# Mutating a nanobody against a Eubacteriales ferredoxin

The target was a ferredoxin from Eubacteriales, possibly a single domain of it.

Target sequence: MKTLAELAEIREKNKNKIALRHGLNNIRIVVGMGTCGIAAGARDVLGTFVDEINGTDLIETVTVTQSGCMGDCENEPVVQIIMPEKETVTYVHMNADKAKEVVSQHIKGGCPVAEYMKK

Starting nanobody (VHH) sequence: QVQLQESGGGLVQAGGSLRLSCAASGNIFFILLMGWYRQAPGKERELVAGITSRGRTNYADSVKGRFTISRDNAKNTVYLQMNSLKPEDTAVYYCAVSLRVRGYGGLEYEYWGQGTQVTVSS

A model of the two together, with the target as the first chain:
């Protein structure tokens, strides 16, 4: 019969494997691709995130995705950063240069860029 | 539900050229990654070339300088210009695309074409 300590160790190892399998240690960048967003440059924002992550170690932990209209046309391009166990950060009026700064300061540095956040 | 239609394969003599095309259709917001893979008989499928939506490219060492990947974002179409073809380039060539980026690029492509045969004779 396993001790309580041994059972806790097994449980913790399995918890980590399940989290990794389900992508819970994964950072997600989501760019809104509604009609208003595309007209405001959302494709360029999306492509910039891809280029900033591709060819770096971030490719192993960051997923870049797109969504339909986020229902916030006046604020587009809209970007959401979703990190495990943290509140979703929403950035507004994004462009390529701001996307580079978000990768550097927020994705790599762990510090949201307060200036670009939705109020 | 992205459908891929490849074209441009065929038989060509060594030293010749072919241009492959692949058009994507379906429920598409924006294609982030496009690429070409090939599989020769008895070999593993391998990346030939990839291209991002902003035009950043990568090539297998065996084709660098001879093959050129390009894309037309308005048509959701990717091209592979193959010059100075060699018998070792003989393979089925597959188009692949992805609407997202995750992990090691080429092996994470979401949608694949049926393949087009390229045969290079001596």
């Amino acid at each position: 019969m396993k001790t309580l300590a041994e059972l806790a160790e097994i449980r913790e190892k399995n918890k980590n494997k399940i989290a990794l399998r389900h992508g819970l240690n994964n950072i997600r960048i989501v760019v809104g691709m509604g009609t208003c967003g595309i007209a405001a440059g959302a494709r360029d924002v999306l492509g910039t995130f891809v280029d900033e992550i591709n060819g770096t170690d971030l490719i192993e932990t960051v997923t870049v995705t797109q969504s339909g209209c986020m229902g916030d046309c006046e604020n587009e391009p809209v970007v959401q950063i979703i990190m495990p166990e943290k509140e979703t950060v929403t950035y507004v009026h994004m462009n390529a240069d701001k996307a580079k700064e978000v990768v550097s300061q927020h994705i790599k540095g762990g510090c949201p860029v307060a200036e670009y956040m939705k109020k | 539900q992205v459908q891929l239609q490849e074209s441009g394969g065929g038989l060509v003599q060594a030293g010749g050229s072919l241009r492959l095309s692949c058009a994507a259709s379906g429920n598409i917001f924006f294609i982030l990654l496009m690429g070409w893979y090939r599989q020769a008989p008895g070999k593993e499928r391998e990346l030939v070339a990839g291209i991002t939506s902003r035009g950043r490219t990568n090539y297998a060492d065996s084709v660098k300088g001879r093959f050129t990947i390009s894309r037309d974002n308005a048509k959701n179409t990717v091209y592979l210009q193959m010059n100075s073809l060699k018998p070792e380039d003989t393979a089925v060539y597959y188009c692949a695309v992805s609407l997202r980026v995750r992990g090691y690029g080429g092996l994470e492509y979401e949608y694949w074409g049926q393949g087009t045969q390229v045969t290079v004779s001596s």

Every structure and outcome here was computed rather than measured, so each verdict on binding is a prediction drawn from scoring a modelled interface. Residues are numbered sequentially along each chain, not by an antibody scheme.

## R56F

Arg56 in the binder's CDR2, which lay against target Asp51 and hydrogen-bonded to its backbone, was changed to phenylalanine. The mutant was about level with the starting design by the score, so the starting design remained the template, the best design so far. Phe56 still rested on Asp51 but made no hydrogen bond, suggesting that the bond added little or that the ring made up for it.

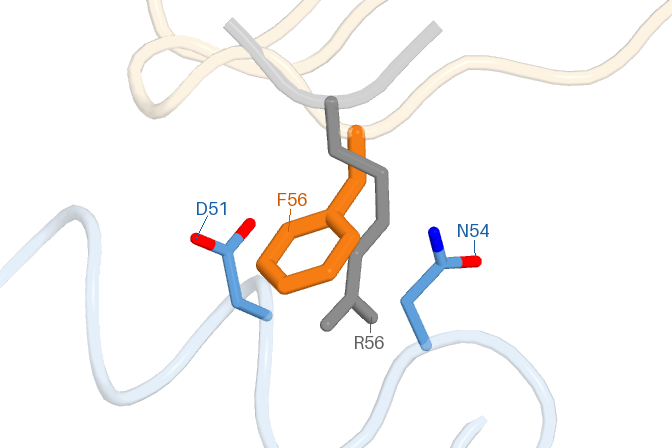
R56F near target Asp51 and Asn54, with the old side chain in gray, the new one in orange and target residues in blue. Only one of the repeated predictions is pictured each time, with dashes for its possible hydrogen bonds; the text follows the consensus of the predictions, so the two can differ.

## F30Q

Glutamine replaced Phe30 of CDR1, whose ring met target Met33 and Arg43 while its backbone hydrogen-bonded to target Gln66. By the score, the mutant was comparable to the template, which was kept. Gln30 preserved the backbone bond and lay against target Arg43 and Leu46, and binder Val101 picked up target Ile59. An aromatic ring was apparently not essential here.

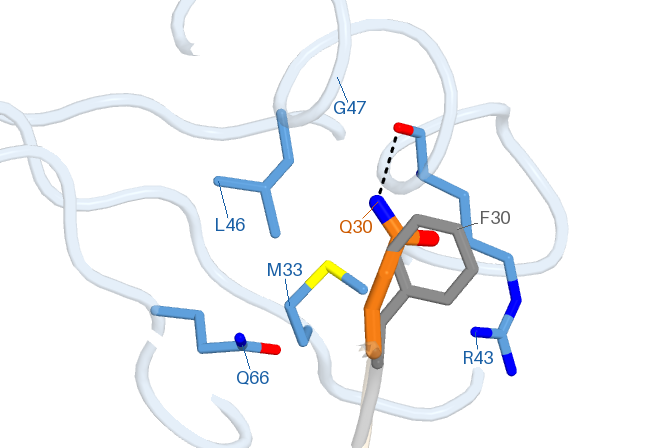
F30Q among target Met33, Arg43, Leu46 and Gln66, with the old binder laid onto the new pose.

## R54G

Arg54 in CDR2 was cut back to glycine. It had formed salt bridges with target Asp44 and Asp51, hydrogen-bonded to Thr48 and pressed against Gly47 and Asp51. The score was essentially unchanged, and the template stayed. Gly54 only grazed Asp51, while binder Tyr104 gained contact with target Lys17. The salt bridges may have been worth little overall, since charged groups must give up favorable contacts with water in order to pair.

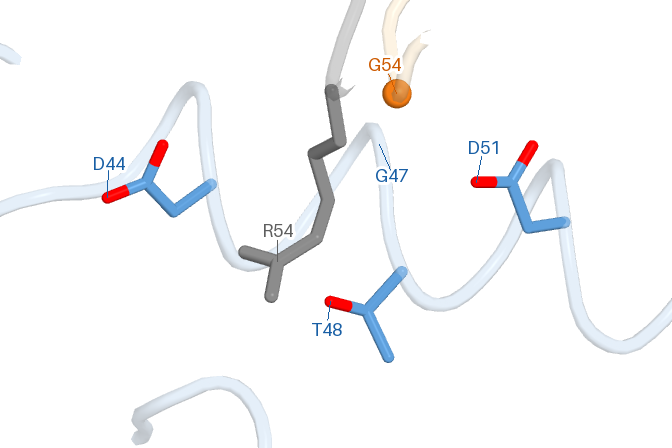
R54G beside target Asp44, Gly47, Thr48 and Asp51.

## V101N

Val101 in CDR3 became asparagine. The valine had nestled against target Val50 and Val64 and shared a backbone-to-backbone hydrogen bond with Val64. This mutant was inferior by the score and was dropped. It could not be placed reliably on the target, so its contacts were unknown. A polar amide probably suited this hydrophobic patch between helix and strand poorly.

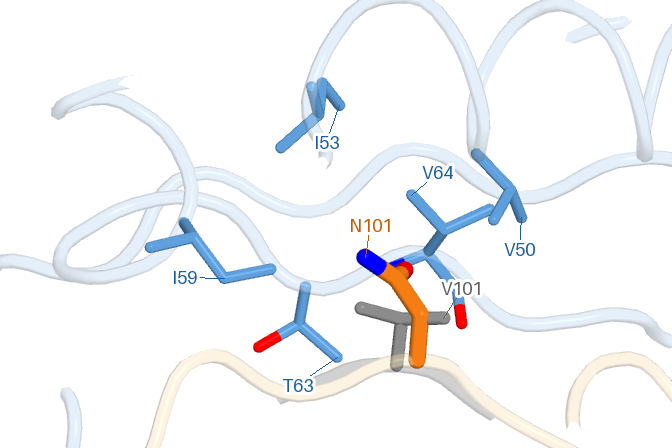
V101N laid onto the earlier design's pose, near target Val50, Ile53, Ile59 and Val64.

## F30L, L32F and G103D

This mutant combined F30L and L32F in CDR1 with G103D in CDR3. Binder Phe30 had contacted target Met33, Arg43 and Gln66, Leu32 had rested on target Leu46 and Val50, and Gly103 had brushed target Ile59. The combination was far inferior by the score and was discarded. No dependable binding arrangement emerged. Crowding at position 32 or lost flexibility at 103 could have contributed, but no single mutation could be blamed.

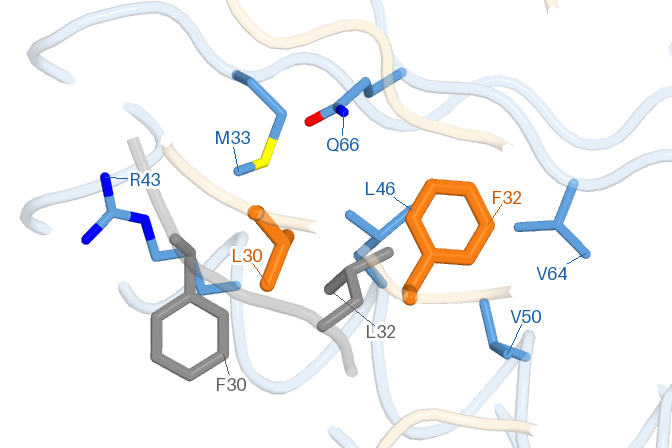
L32F and F30L with target Met33, Arg43, Leu46, Val50, Val64 and Gln66.

## R54L

Leucine took the place of CDR2 Arg54, the salt-bridge partner of target Asp44 and Asp51. The mutant was superior by the score and became the template. Leu54 gave up the salt bridges and the hydrogen bond to target Thr48 but still covered Gly47 and Asp51. Because glycine had made no real difference, removing arginine was unlikely to be the whole explanation. Leucine plausibly added a nonpolar cover for the helix surface left open at Gly47, without the cost of burying a charge.

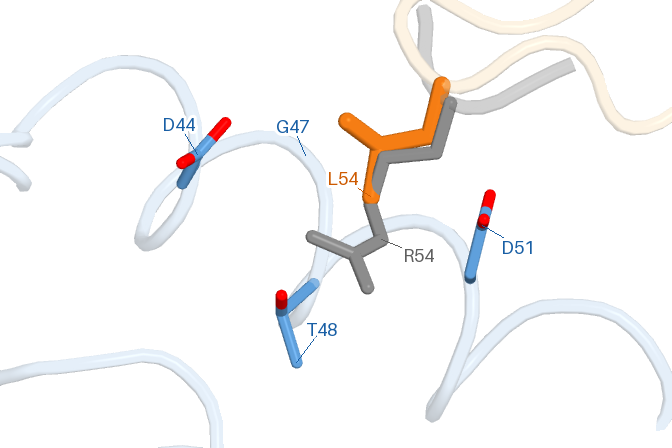
R54L beside target Asp44, Gly47, Thr48 and Asp51.

## L33F, L99F and Y104W

L33F in CDR1 was made together with L99F and Y104W in CDR3. Binder Leu33 had skimmed target Val50, the Leu99 backbone had bonded to target Gln66, and Tyr104 had lightly touched target Leu20, Ile59 and Glu60. By the score this mutant was inferior, and it was not carried forward. The nanobody shifted on the target. Phe33 found no stable partner, Phe99 kept the backbone bond, and Trp104 only just reached target Asn54. The larger rings seemed to add bulk without useful packing, though their effects could not be separated.

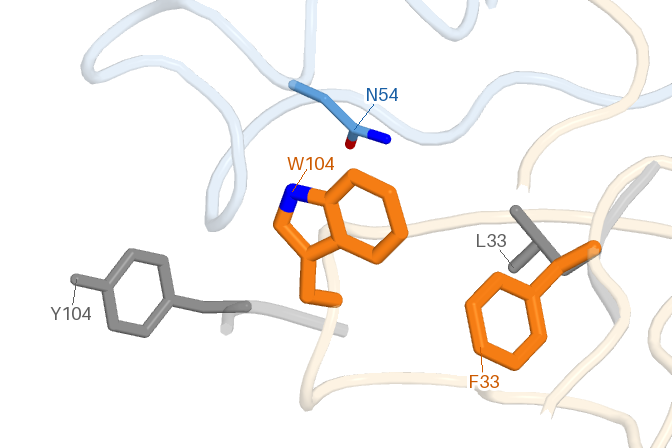
Y104W and L33F with target Asn54, the old binder laid onto the new pose.

## S98G, L99P and E108A

The mutations S98G, L99P and E108A all fell in CDR3. Of the original residues, only Leu99 had engaged the target consistently, through its backbone bond to Gln66. The result was far inferior by the score, leaving the template in place. The complex was too uncertain for contacts to be read. Proline lacks an amide hydrogen and restricts the backbone, so it may have disrupted that bond, but the other mutations could also have unsettled the loop.

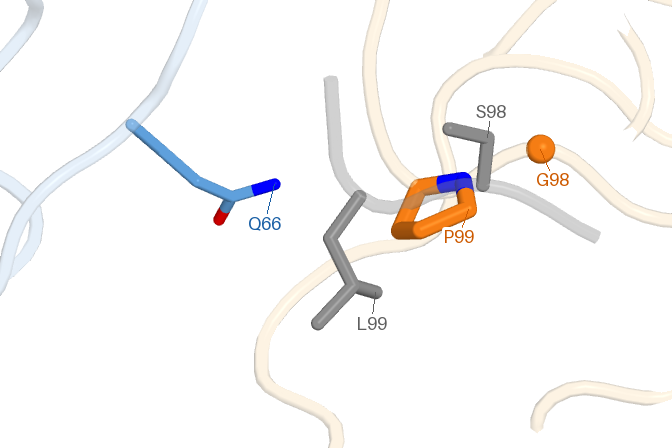
L99P and S98G near target Gln66.

## F30K

Lysine was substituted for CDR1 Phe30, which sat against target Met33 and Arg43 and bonded through its backbone to Gln66. The mutant proved far inferior by the score and was set aside. It had no trustworthy placement on the target. Since neutral glutamine had been tolerated, a positive charge next to Arg43 was a likelier cause than loss of the ring.

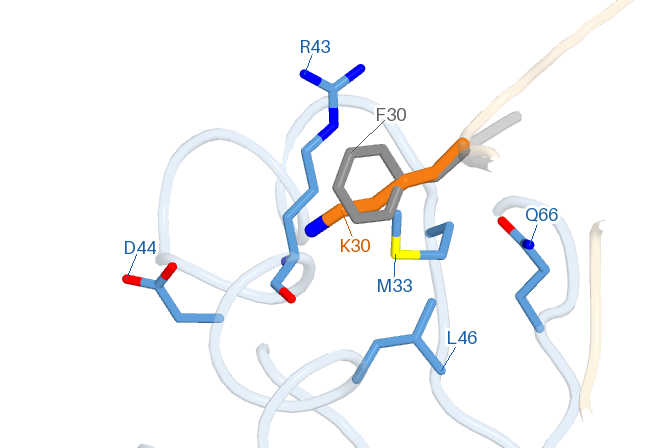
F30K laid onto the earlier design's pose, near target Met33, Arg43, Asp44 and Gln66.

## L33M

Leu33 in CDR1, in marginal contact with target Val50, was changed to methionine. The mutant was inferior to the template by the score and was not kept. The new side chain merely brushed target Val50 and Asn54, and binder Arg56 lost its packing against target Asp51. The longer chain may have disturbed the neighboring CDR2 while gaining little itself.

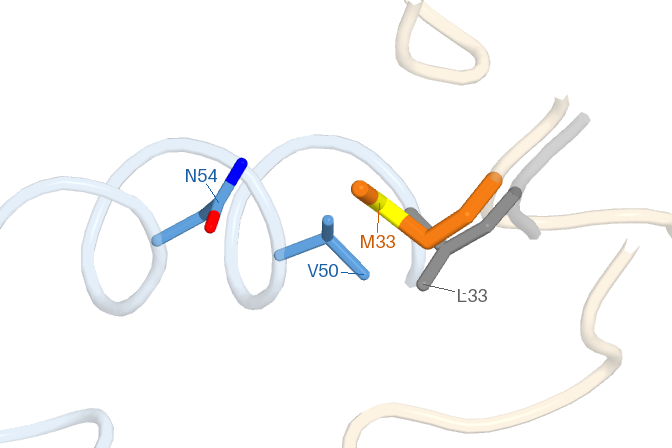
L33M near target Val50 and Asn54.

## T52K

Thr52 in CDR2, which leaned on target Val50 and hydrogen-bonded to Asp51, became lysine. By the score the change was inferior, so threonine stayed. Lys52 lay against target Asn54 instead, and binder Leu54 lost its contact with Asp51. Binder Phe29 gained packing with target Met33 and a backbone hydrogen bond to Arg43, evidently not enough to compensate. The short threonine probably fitted because it offered both a methyl group and a hydroxyl where nonpolar and acidic target residues adjoined.

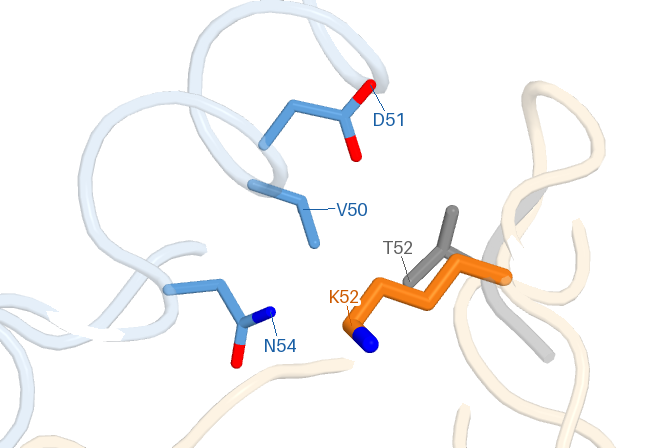
T52K with target Val50, Asp51 and Asn54.

## L33Y

Tyrosine replaced CDR1 Leu33, which had only grazed target Val50. This mutant was far inferior by the score, and the template was retained. Tyr33 made fuller contact with Val50, but binder Arg56 again came away from target Asp51. Together with the methionine result, this suggested that longer or bulkier residues at position 33 interfered with CDR2, even when they touched more of the target.

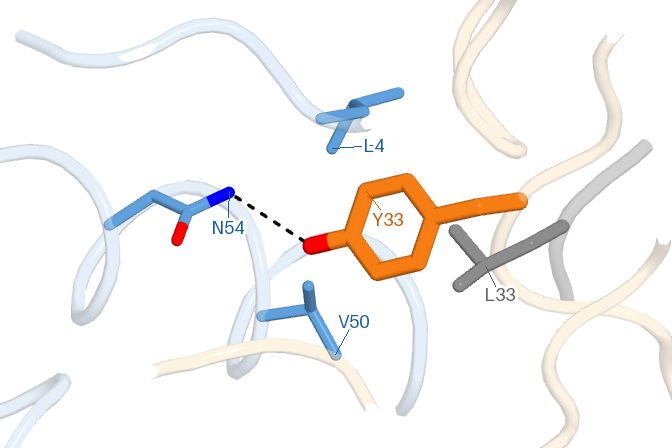
L33Y with target Leu4, Val50 and Asn54.

## R56K, L99F and L107G

R56K in CDR2 was combined with L99F and L107G in CDR3. Binder Arg56 had rested on target Asp51, the Leu99 backbone had bonded to target Gln66, and Leu107 had made no lasting contact. The mutant was superior by the score, and all three mutations joined R54L in the template. Lys56 and Phe99 repeated their predecessors' contacts, and Gly107 likewise had no steady partner. These contacts did not explain the gain, and no mutation could be credited alone.

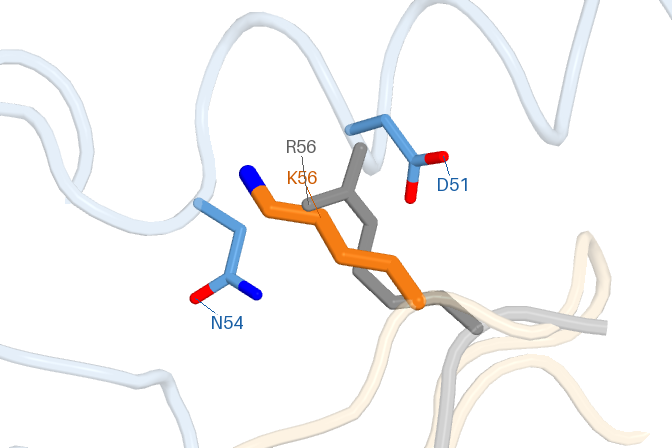
R56K near target Asp51 and Asn54.

## F30I, K56R and G105P

This mutant carried F30I in CDR1, K56R in CDR2 and G105P in CDR3. In the template, Phe30 met target Met33, Arg43, Leu46 and Gln66, Lys56 lay on target Asp51, and Gly105 had no consistent partner. The two designs were roughly equal by the score, so the template stood.

Ile30 kept Arg43 and the backbone bond to Gln66, Arg56 added a bond to the Asp51 backbone, and Pro105 remained unengaged. As the nanobody shifted, its Phe29, Val101 and Arg102 gained target Ser67, Asn54 and Thr63, respectively. Binder Leu54 lost Asp51, and Gly103 lost its backbone bonds to target Val62 and Thr63. Gains and losses may have cancelled.

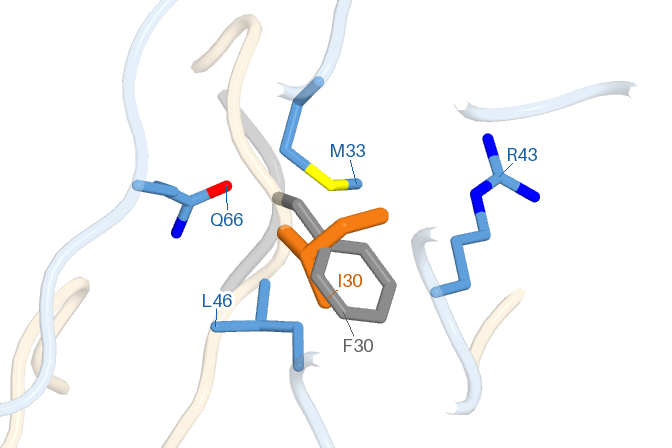
F30I among target Met33, Arg43, Leu46 and Gln66.

## S53L

Ser53 in CDR2, which scarcely reached target Gly47, was changed to leucine. By the score the mutant was superior, and it became the template. Leu53 settled against target Leu46 and Gly47. The nanobody moved, bringing its Phe29, Phe30 and Val101 onto target Ser67, Ile38 and Asn54, respectively. Binder Leu54 lost target Asp51, and Gly103 lost its backbone bonds to target Val62 and Thr63. Broader nonpolar coverage of the helix probably outweighed those losses.

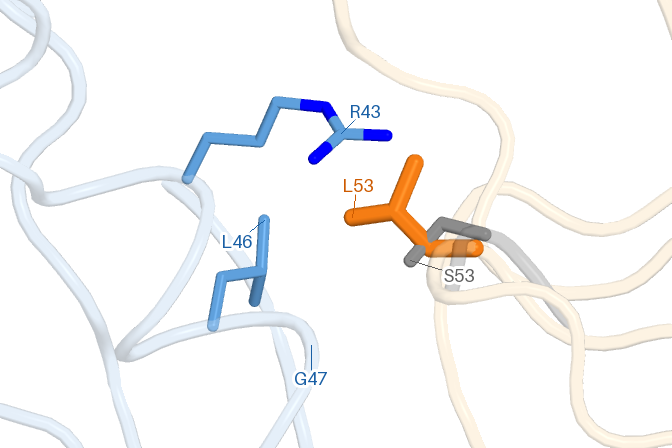
S53L beside target Arg43, Leu46 and Gly47.

## The final design

The best design carried S53L, R54L, R56K, L99F and L107G. It was far superior to the starting nanobody by the score, and its interface was predicted with confidence.

Final sequence: QVQLQESGGGLVQAGGSLRLSCAASGNIFFILLMGWYRQAPGKERELVAGITLLGKTNYADSVKGRFTISRDNAKNTVYLQMNSLKPEDTAVYYCAVSFRVRGYGGGEYEYWGQGTQVTVSS

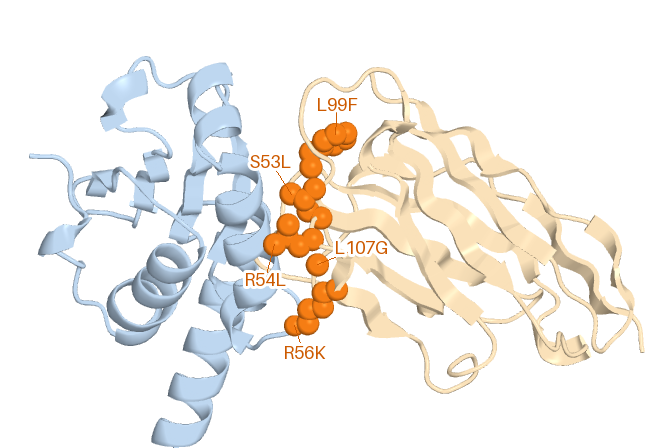
The whole final complex, with the target in pale blue, the binder in pale orange and side chains that differ from the start as orange spheres.

## What this target wants from a binder

The predictions favored nonpolar coverage of the target helix at Leu46, Gly47 and Val50, supplied by binder Leu32, Leu53, Leu54 and Val101. Leucines at 53 and 54 each helped as single mutations, the latter despite removing salt bridges. Beside target Asp51, the short, hydrogen-bonding Thr52 was preferred to lysine, while binder position 56 accepted arginine, phenylalanine or lysine.

Along the target strand, the favored designs kept backbone hydrogen bonds from binder positions 30 and 99 to Gln66, and from Val101 to Val64. Position 101 did better with valine than with polar asparagine. Position 30 tolerated uncharged alternatives to phenylalanine: glutamine alone, and isoleucine within a combination.

The predictions argued against lysine at binder position 30, next to target Arg43, and against residues longer or bulkier than leucine at binder position 33. They also disfavored the combinations containing L99P or L32F, although neither mutation was tested alone.